Designing a minibinder against bacterial inosine-5'-monophosphate dehydrogenase

The target is bacterial inosine-5'-monophosphate dehydrogenase, an enzyme of guanine nucleotide synthesis. Its site is a largely helical surface of nonpolar side chains, bordered by charged residues and loops.

Target sequence, possibly a single domain: MVKVRDLMTAGAVTAGPDDSIRDALEKMHTGRFRRIPVVDRGKVVGIITDRDIRQALNSPMLFHERSYDDYVLNELKVGGSMTSDPLTVDPDTGIADAAQLMENRKIGGLPVVDDGVLVGIITISDLMNYLIRRLEEDRL

The starting binder has 74 residues, with two helices joined by an acidic loop: PRLSEEELEQIEILLKILDRIMEVLIFFFKGEKNGGDGSDDDDFDDIDEEEYKRKYEVFKRYLREYEERRRRRR

This is the structural model for those sequences.
Amino acid sequence: MVKVRDLMTAGAVTAGPDDSIRDALEKMHTGRFRRIPVVDRGKVVGIITDRDIRQALNSPMLFHERSYDDYVLNELKVGGSMTSDPLTVDPDTGIADAAQLMENRKIGGLPVVDDGVLVGIITISDLMNYLIRRLEEDRL
Amino acid sequence: PRLSEEELEQIEILLKILDRIMEVLIFFFKGEKNGGDGSDDDDFDDIDEEEYKRKYEVFKRYLREYEERRRRRR
Repeated sequence: MVKVRDLMTAGAVTAGPDDSIRDALEKMHTGRFRRIPVVDRGKVVGIITDRDIRQALNSPMLFHERSYDDYVLNELKVGGSMTSDPLTVDPDTGIADAAQLMENRKIGGLPVVDDGVLVGIITISDLMNYLIRRLEEDRL
Repeated sequence: PRLSEEELEQIEILLKILDRIMEVLIFFFKGEKNGGDGSDDDDFDDIDEEEYKRKYEVFKRYLREYEERRRRRR
């Protein structure tokens, strides 16, 4: 049985809970991610999304013009805006189970966590690439 | 080398899941032109639709070729 550890990408772009939401947004734009794991001392403590940042900018305390968005982006922290109960899988999860979870939760990627520690990321693209390779290798 | 029965089972499950995800993606993208709800903009928001469709078409082509080869071996 093929496991998440067999297909995952080791290492991932992450944020810290004390990073500004600007730092997280810049990582998202640079890497074209809409969600990134939040890691504190090697442990996954949350996930922050583009939606989380948009909601932080629209809080009742942010009724000013857009120029204040830049100021607030530097003051708000990832830890205050993130989702604290992130959906993850472990490296021994079967890839069919990971795919089912992605479908059920309507997300294209999951952090891979081993005893609380981020060890990689698995995506729908990884699963698709795997299937293509297997069919190509076994076509004879 | 040939896939084990366990691997074939796993692959078949993955095929069904990816097919269902493709149906969702096609439905939402066509719904965008017809006024989709903004609250659903996070559904598979980390997937590039065009890349997924392209890979899915490549995948379906290989699957068809694989099934044809298996049929011809009889």

All structures and effects on binding are computed estimates, untested by experiment. Each round alters the template, the best binder so far.

Problem: What does Lys55Val do in the binder's second helix?

Solution: Predicted affinity decreases. Valine keeps lysine's contact with target Met128 but cannot make its hydrogen bonds to Ser125 and Asn129. That may explain the decline, together with lost packing by binder Tyr52 and Tyr56.

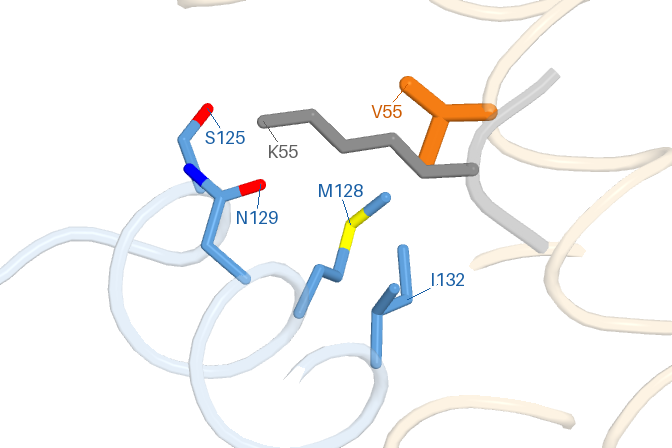
Lys55Val, with the old side chain gray, the new one orange and target Ser125, Met128, Asn129 and Ile132 blue. Dashes in these pictures mark polar contacts in a single prediction; only those that persist from model to model count as bonds in the text.

Problem: How does Phe59Leu fare, one turn further along?

Solution: It is predicted to improve binding and enters the template. Leucine retains target Leu131 and Ile132 while giving up Met128 and Leu135. Elsewhere, the binder's backbone gains hydrogen bonds to target Arg134 and Arg34, so the smaller side chain may let the binder settle differently.

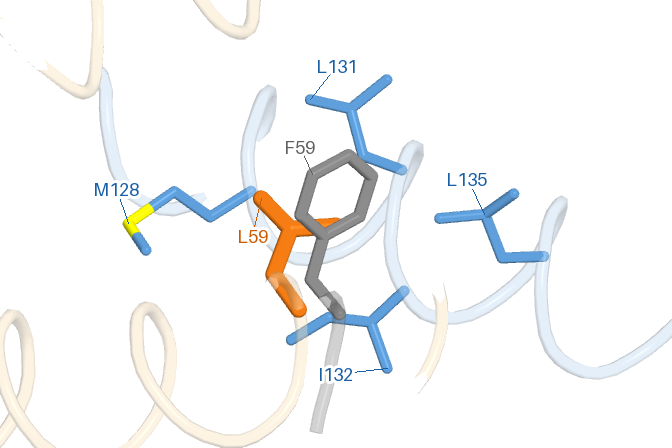
Phe59Leu beside target Met128, Leu131, Ile132 and Leu135.

Problem: What follows from Asp40Tyr in the binder's loop?

Solution: Predicted affinity holds roughly steady, and the template stays. A backbone hydrogen bond to target Arg51 disappears and tyrosine finds no lasting partner, suggesting that this bond is dispensable.

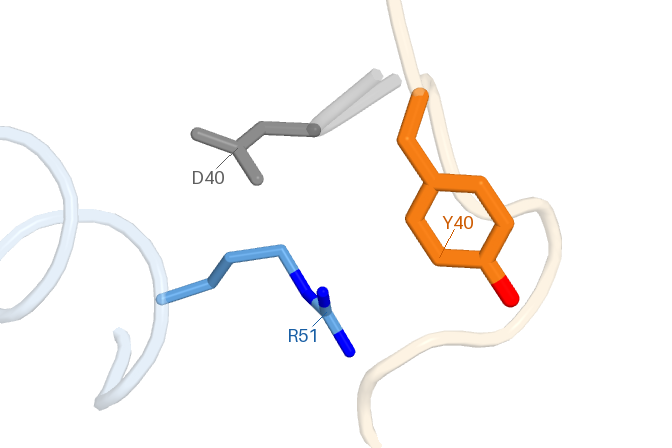
Asp40Tyr near target Arg51, with the old binder overlaid on the new pose.

Problem: What if the loop takes Asp42Met and Asp48Leu together?

Solution: The calculation disfavors the pair. The aspartates only graze target Arg51 and Arg34, respectively, and neither replacement makes steady contact. Removing negative charge near arginines may be costly, as may losing the binder's backbone hydrogen bonds to target Arg134.

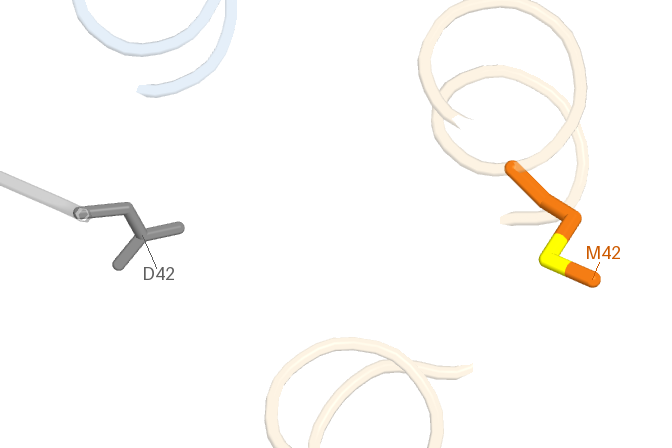
Asp42Met, with the old binder overlaid on the new pose and no target residue near enough to draw.

Problem: How do Arg2Gln, near the binder's amino terminus, and Tyr62Trp, in its second helix, perform?

Solution: This variant is inferior by the score. Position 2 loses its backbone hydrogen bond to target Arg134, while the bulkier tryptophan keeps target Leu135 and Glu136 but trades Ile132 for Arg139. Either substitution could be responsible.

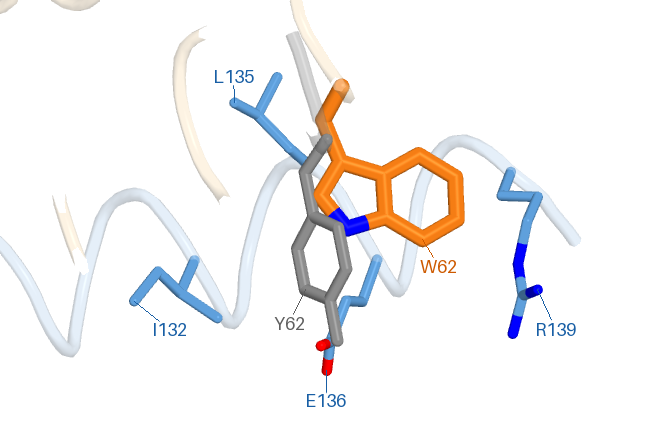
Tyr62Trp with target Ile132, Leu135, Glu136 and Arg139.

Problem: What happens when Ile13Arg, in the first helix, accompanies Tyr62Leu?

Solution: Predicted affinity increases, and both join the template. Arginine preserves the contact with target Ala96 and adds a salt bridge to neighboring Asp97. Leucine, like tyrosine, meets target Ile132, Leu135 and Glu136. The new charge pair is a plausible cause, but neither substitution is tested alone.

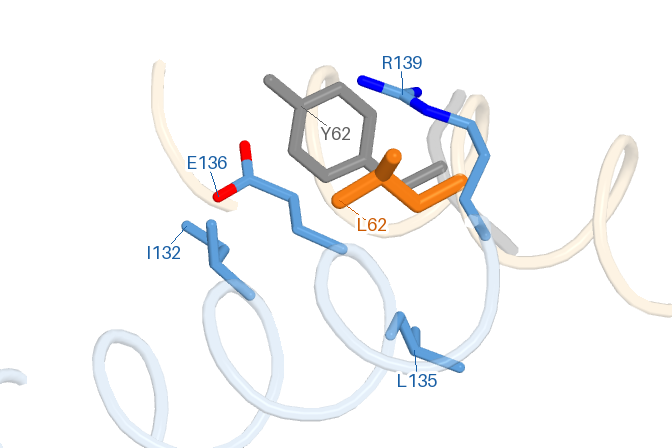
Tyr62Leu with target Ile132, Leu135, Glu136 and Arg139.

Problem: What comes of Glu7Asp in the first helix with Ile47Trp in the loop?

Solution: Predicted affinity decreases sharply. The salt bridge from Glu7 to target Arg134 is lost, probably because aspartate is one carbon shorter. Tryptophan abandons isoleucine's place against target Gly108 and merely brushes Arg34. Their shares of the damage cannot be separated.

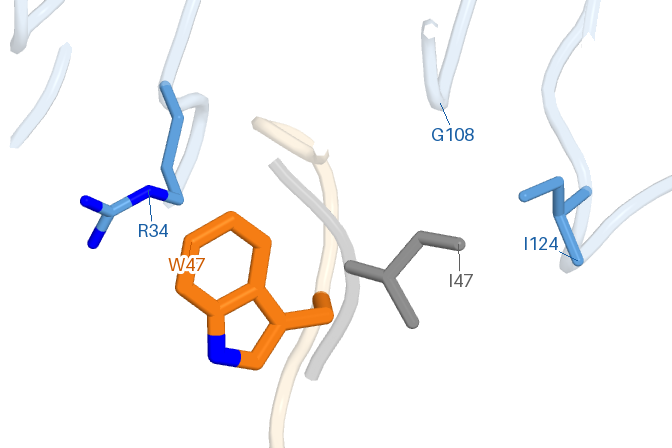
Ile47Trp near target Arg34, Gly108 and Ile124.

Problem: How does the first helix respond to Ile11Phe?

Solution: The score is essentially level, so the template keeps isoleucine. Both side chains meet target Leu131, and the ring also reaches Arg134 and Leu135. Packing lost by binder Asp42, Asp46 and Lys55 may offset that gain.

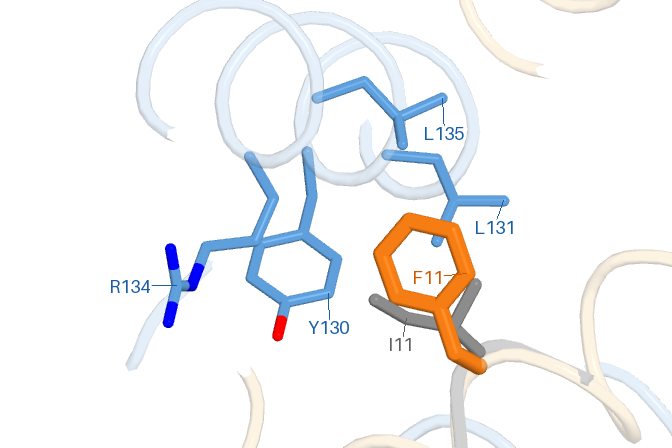
Ile11Phe among target Tyr130, Leu131, Arg134 and Leu135.

Problem: What do Glu51Asn and Arg69His do at opposite ends of the second helix?

Solution: By the model, this design is less likely to bind. Binder position 51 skims target Ser125 either way. Histidine, shorter and mostly uncharged, loses arginine's salt bridge to target Asp138 and its contact with Arg139, making it the likelier cause.

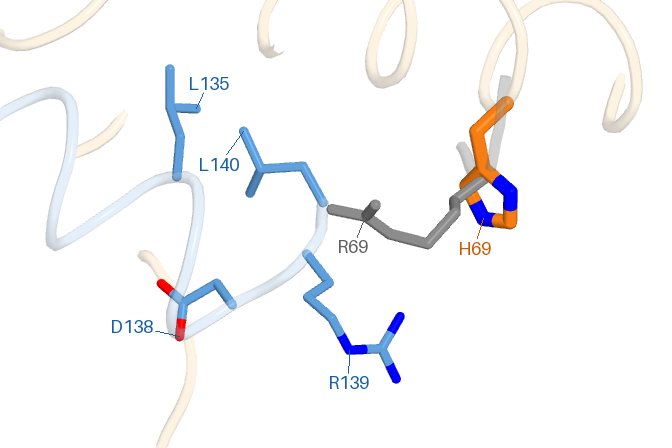
Arg69His near target Leu135, Asp138, Arg139 and Leu140.

Problem: What about Leu18Met and Lys53Glu, one in each helix?

Solution: The calculation shows no clear preference, and neither is kept. Flexible methionine adds target Leu127 and Leu131 to leucine's contact with Met128, while position 53 has no stable target partner before or after. Touching more residues need not raise predicted affinity.

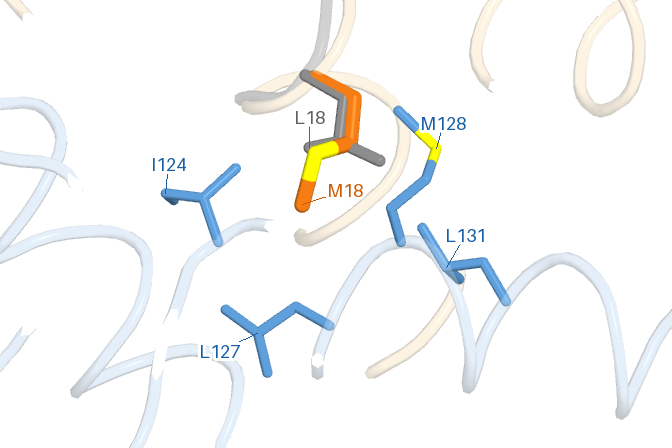
Leu18Met among target Ile124, Leu127, Met128 and Leu131.

Problem: How does Arg2Lys fare alongside Tyr52Phe in the second helix?

Solution: Predicted binding is about unchanged, and the template stands. Phenylalanine covers target Ile124 and Met128 as tyrosine does, suggesting that the hydroxyl is unnecessary. Position 2 loses its backbone hydrogen bond to target Arg134 without evident net cost.

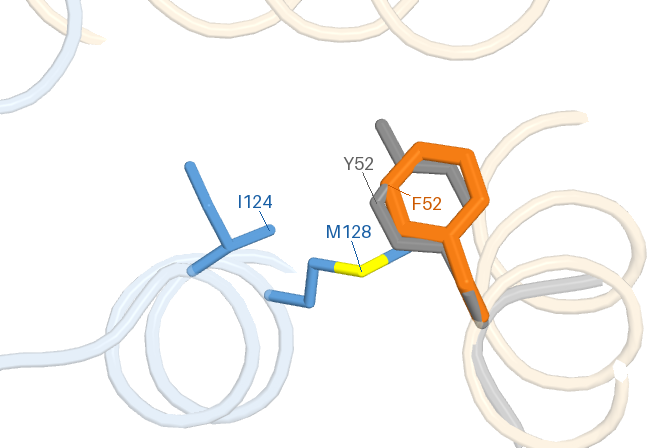
Tyr52Phe beside target Ile124 and Met128.

Problem: What is the effect of Tyr56Ala in the second helix?

Solution: It is predicted to impair binding. Both residues have only marginal contact with target Met128, so direct contacts do not explain this. The ring may support the binder's own fold.

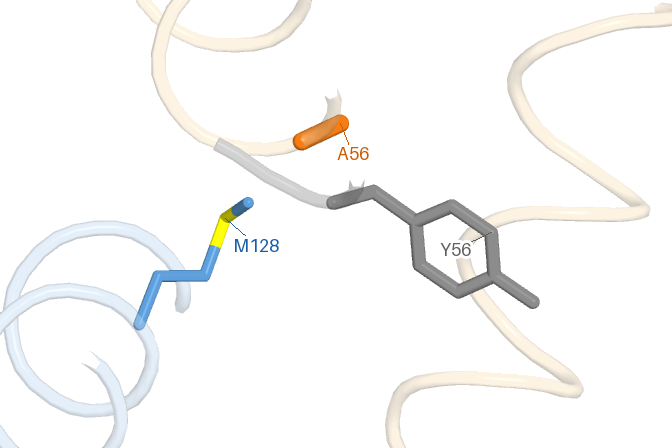
Tyr56Ala near target Met128.

Problem: And Leu63Gly, further along that helix?

Solution: Glycine is disfavored by the calculation. The position hardly reaches target Leu135 in either form. Glycine tends to destabilize helices, which might explain why binder Arg2 and Leu3 lose their hold on target Arg134.

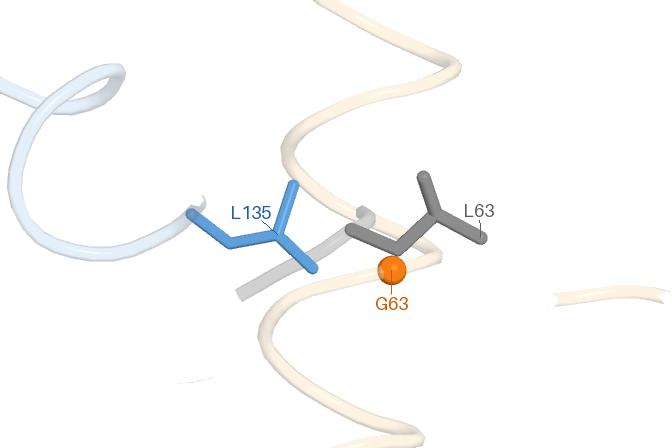
Leu63Gly near target Leu135.

Problem: What does Arg69Glu do near the end of the second helix?

Solution: Predicted affinity decreases. The salt bridge to target Asp138 and the packing against Arg139 both vanish, and Asp138 may repel the glutamate. This single substitution strengthens the case that losing Arg69 also hurts in the histidine round.

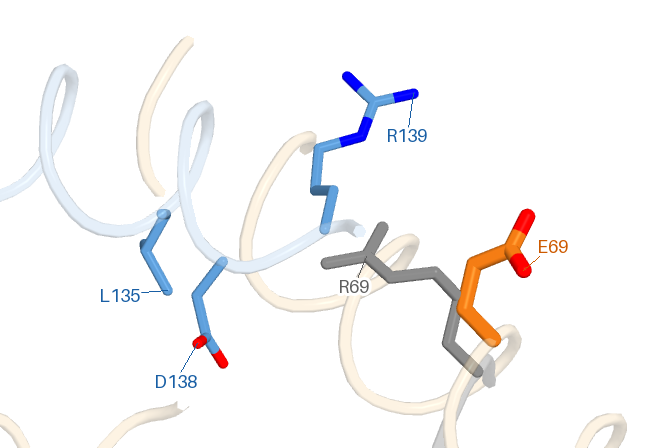
Arg69Glu near target Leu135, Asp138 and Arg139.

Problem: How does Asp45Leu in the loop compare with the template?

Solution: The two score about equally, and aspartate stays. Leucine gives up a backbone hydrogen bond to target Arg34 but removes a like charge near Asp50, rests against Lys106 and bonds backbone to backbone with Gly108. Binder Asp42 loses its salt bridge to target Arg51, so gains and losses may cancel.

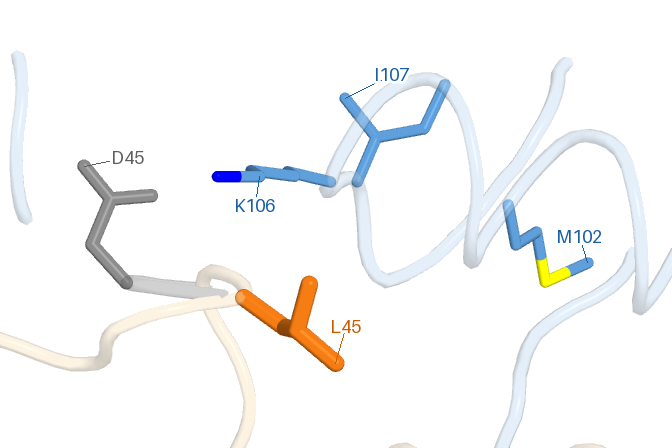
Asp45Leu near target Met102, Lys106 and Ile107, with the old binder overlaid on the new pose.

Problem: What results from Asp45Asn with Arg73Leu, near the binder's carboxyl terminus?

Solution: Predicted affinity scarcely moves, and neither is adopted. Asparagine keeps the backbone hydrogen bond to target Arg34 while removing the charge near Asp50, and leucine loses a glancing contact with target Asp138. The repulsion at position 45 appears minor.

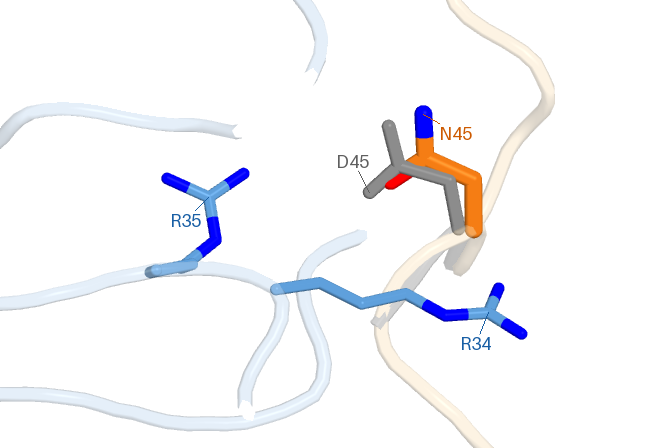
Asp45Asn beside target Arg34 and Arg35.

The best design carries Ile13Arg, Phe59Leu and Tyr62Leu and is far superior to the start by the score, with a confidently predicted interface: PRLSEEELEQIERLLKILDRIMEVLIFFFKGEKNGGDGSDDDDFDDIDEEEYKRKYEVLKRLLREYEERRRRRR

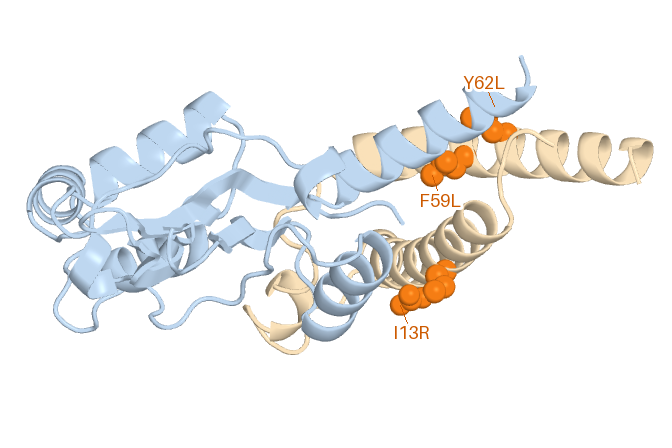
The final complex, with the target pale blue, the binder pale orange and the substituted side chains as orange spheres.

The predictions favor nonpolar side chains over target Ile124, Met128, Leu131, Ile132 and Leu135, supplied chiefly by binder positions 11, 14, 18, 21, 52, 59 and 62. Leucine is preferred to phenylalanine at 59 and, when paired with Arg13, to tyrosine at 62. Extra reach at 11 or 18 brings no evident gain.

Around that patch, the model favors long charged side chains on the binder: Lys55 for target Ser125 and Asn129, Arg69 for target Asp138 and, on evidence from paired substitutions, Arg13 for target Asp97 and Glu7 for target Arg134. In the binder's loop, Phe44, Asp46 and Ile47 hold target Lys106 through Gly109, while positions 40 and 45 tolerate change.

The calculations argue against replacing binder Lys55 with valine, reversing the charge at 69, or stripping Tyr56 or Leu63, however little target those two touch. They also disfavor making both Asp42 and Asp48 nonpolar, pairing Arg2Gln with Tyr62Trp and, above all, combining Glu7Asp with Ile47Trp.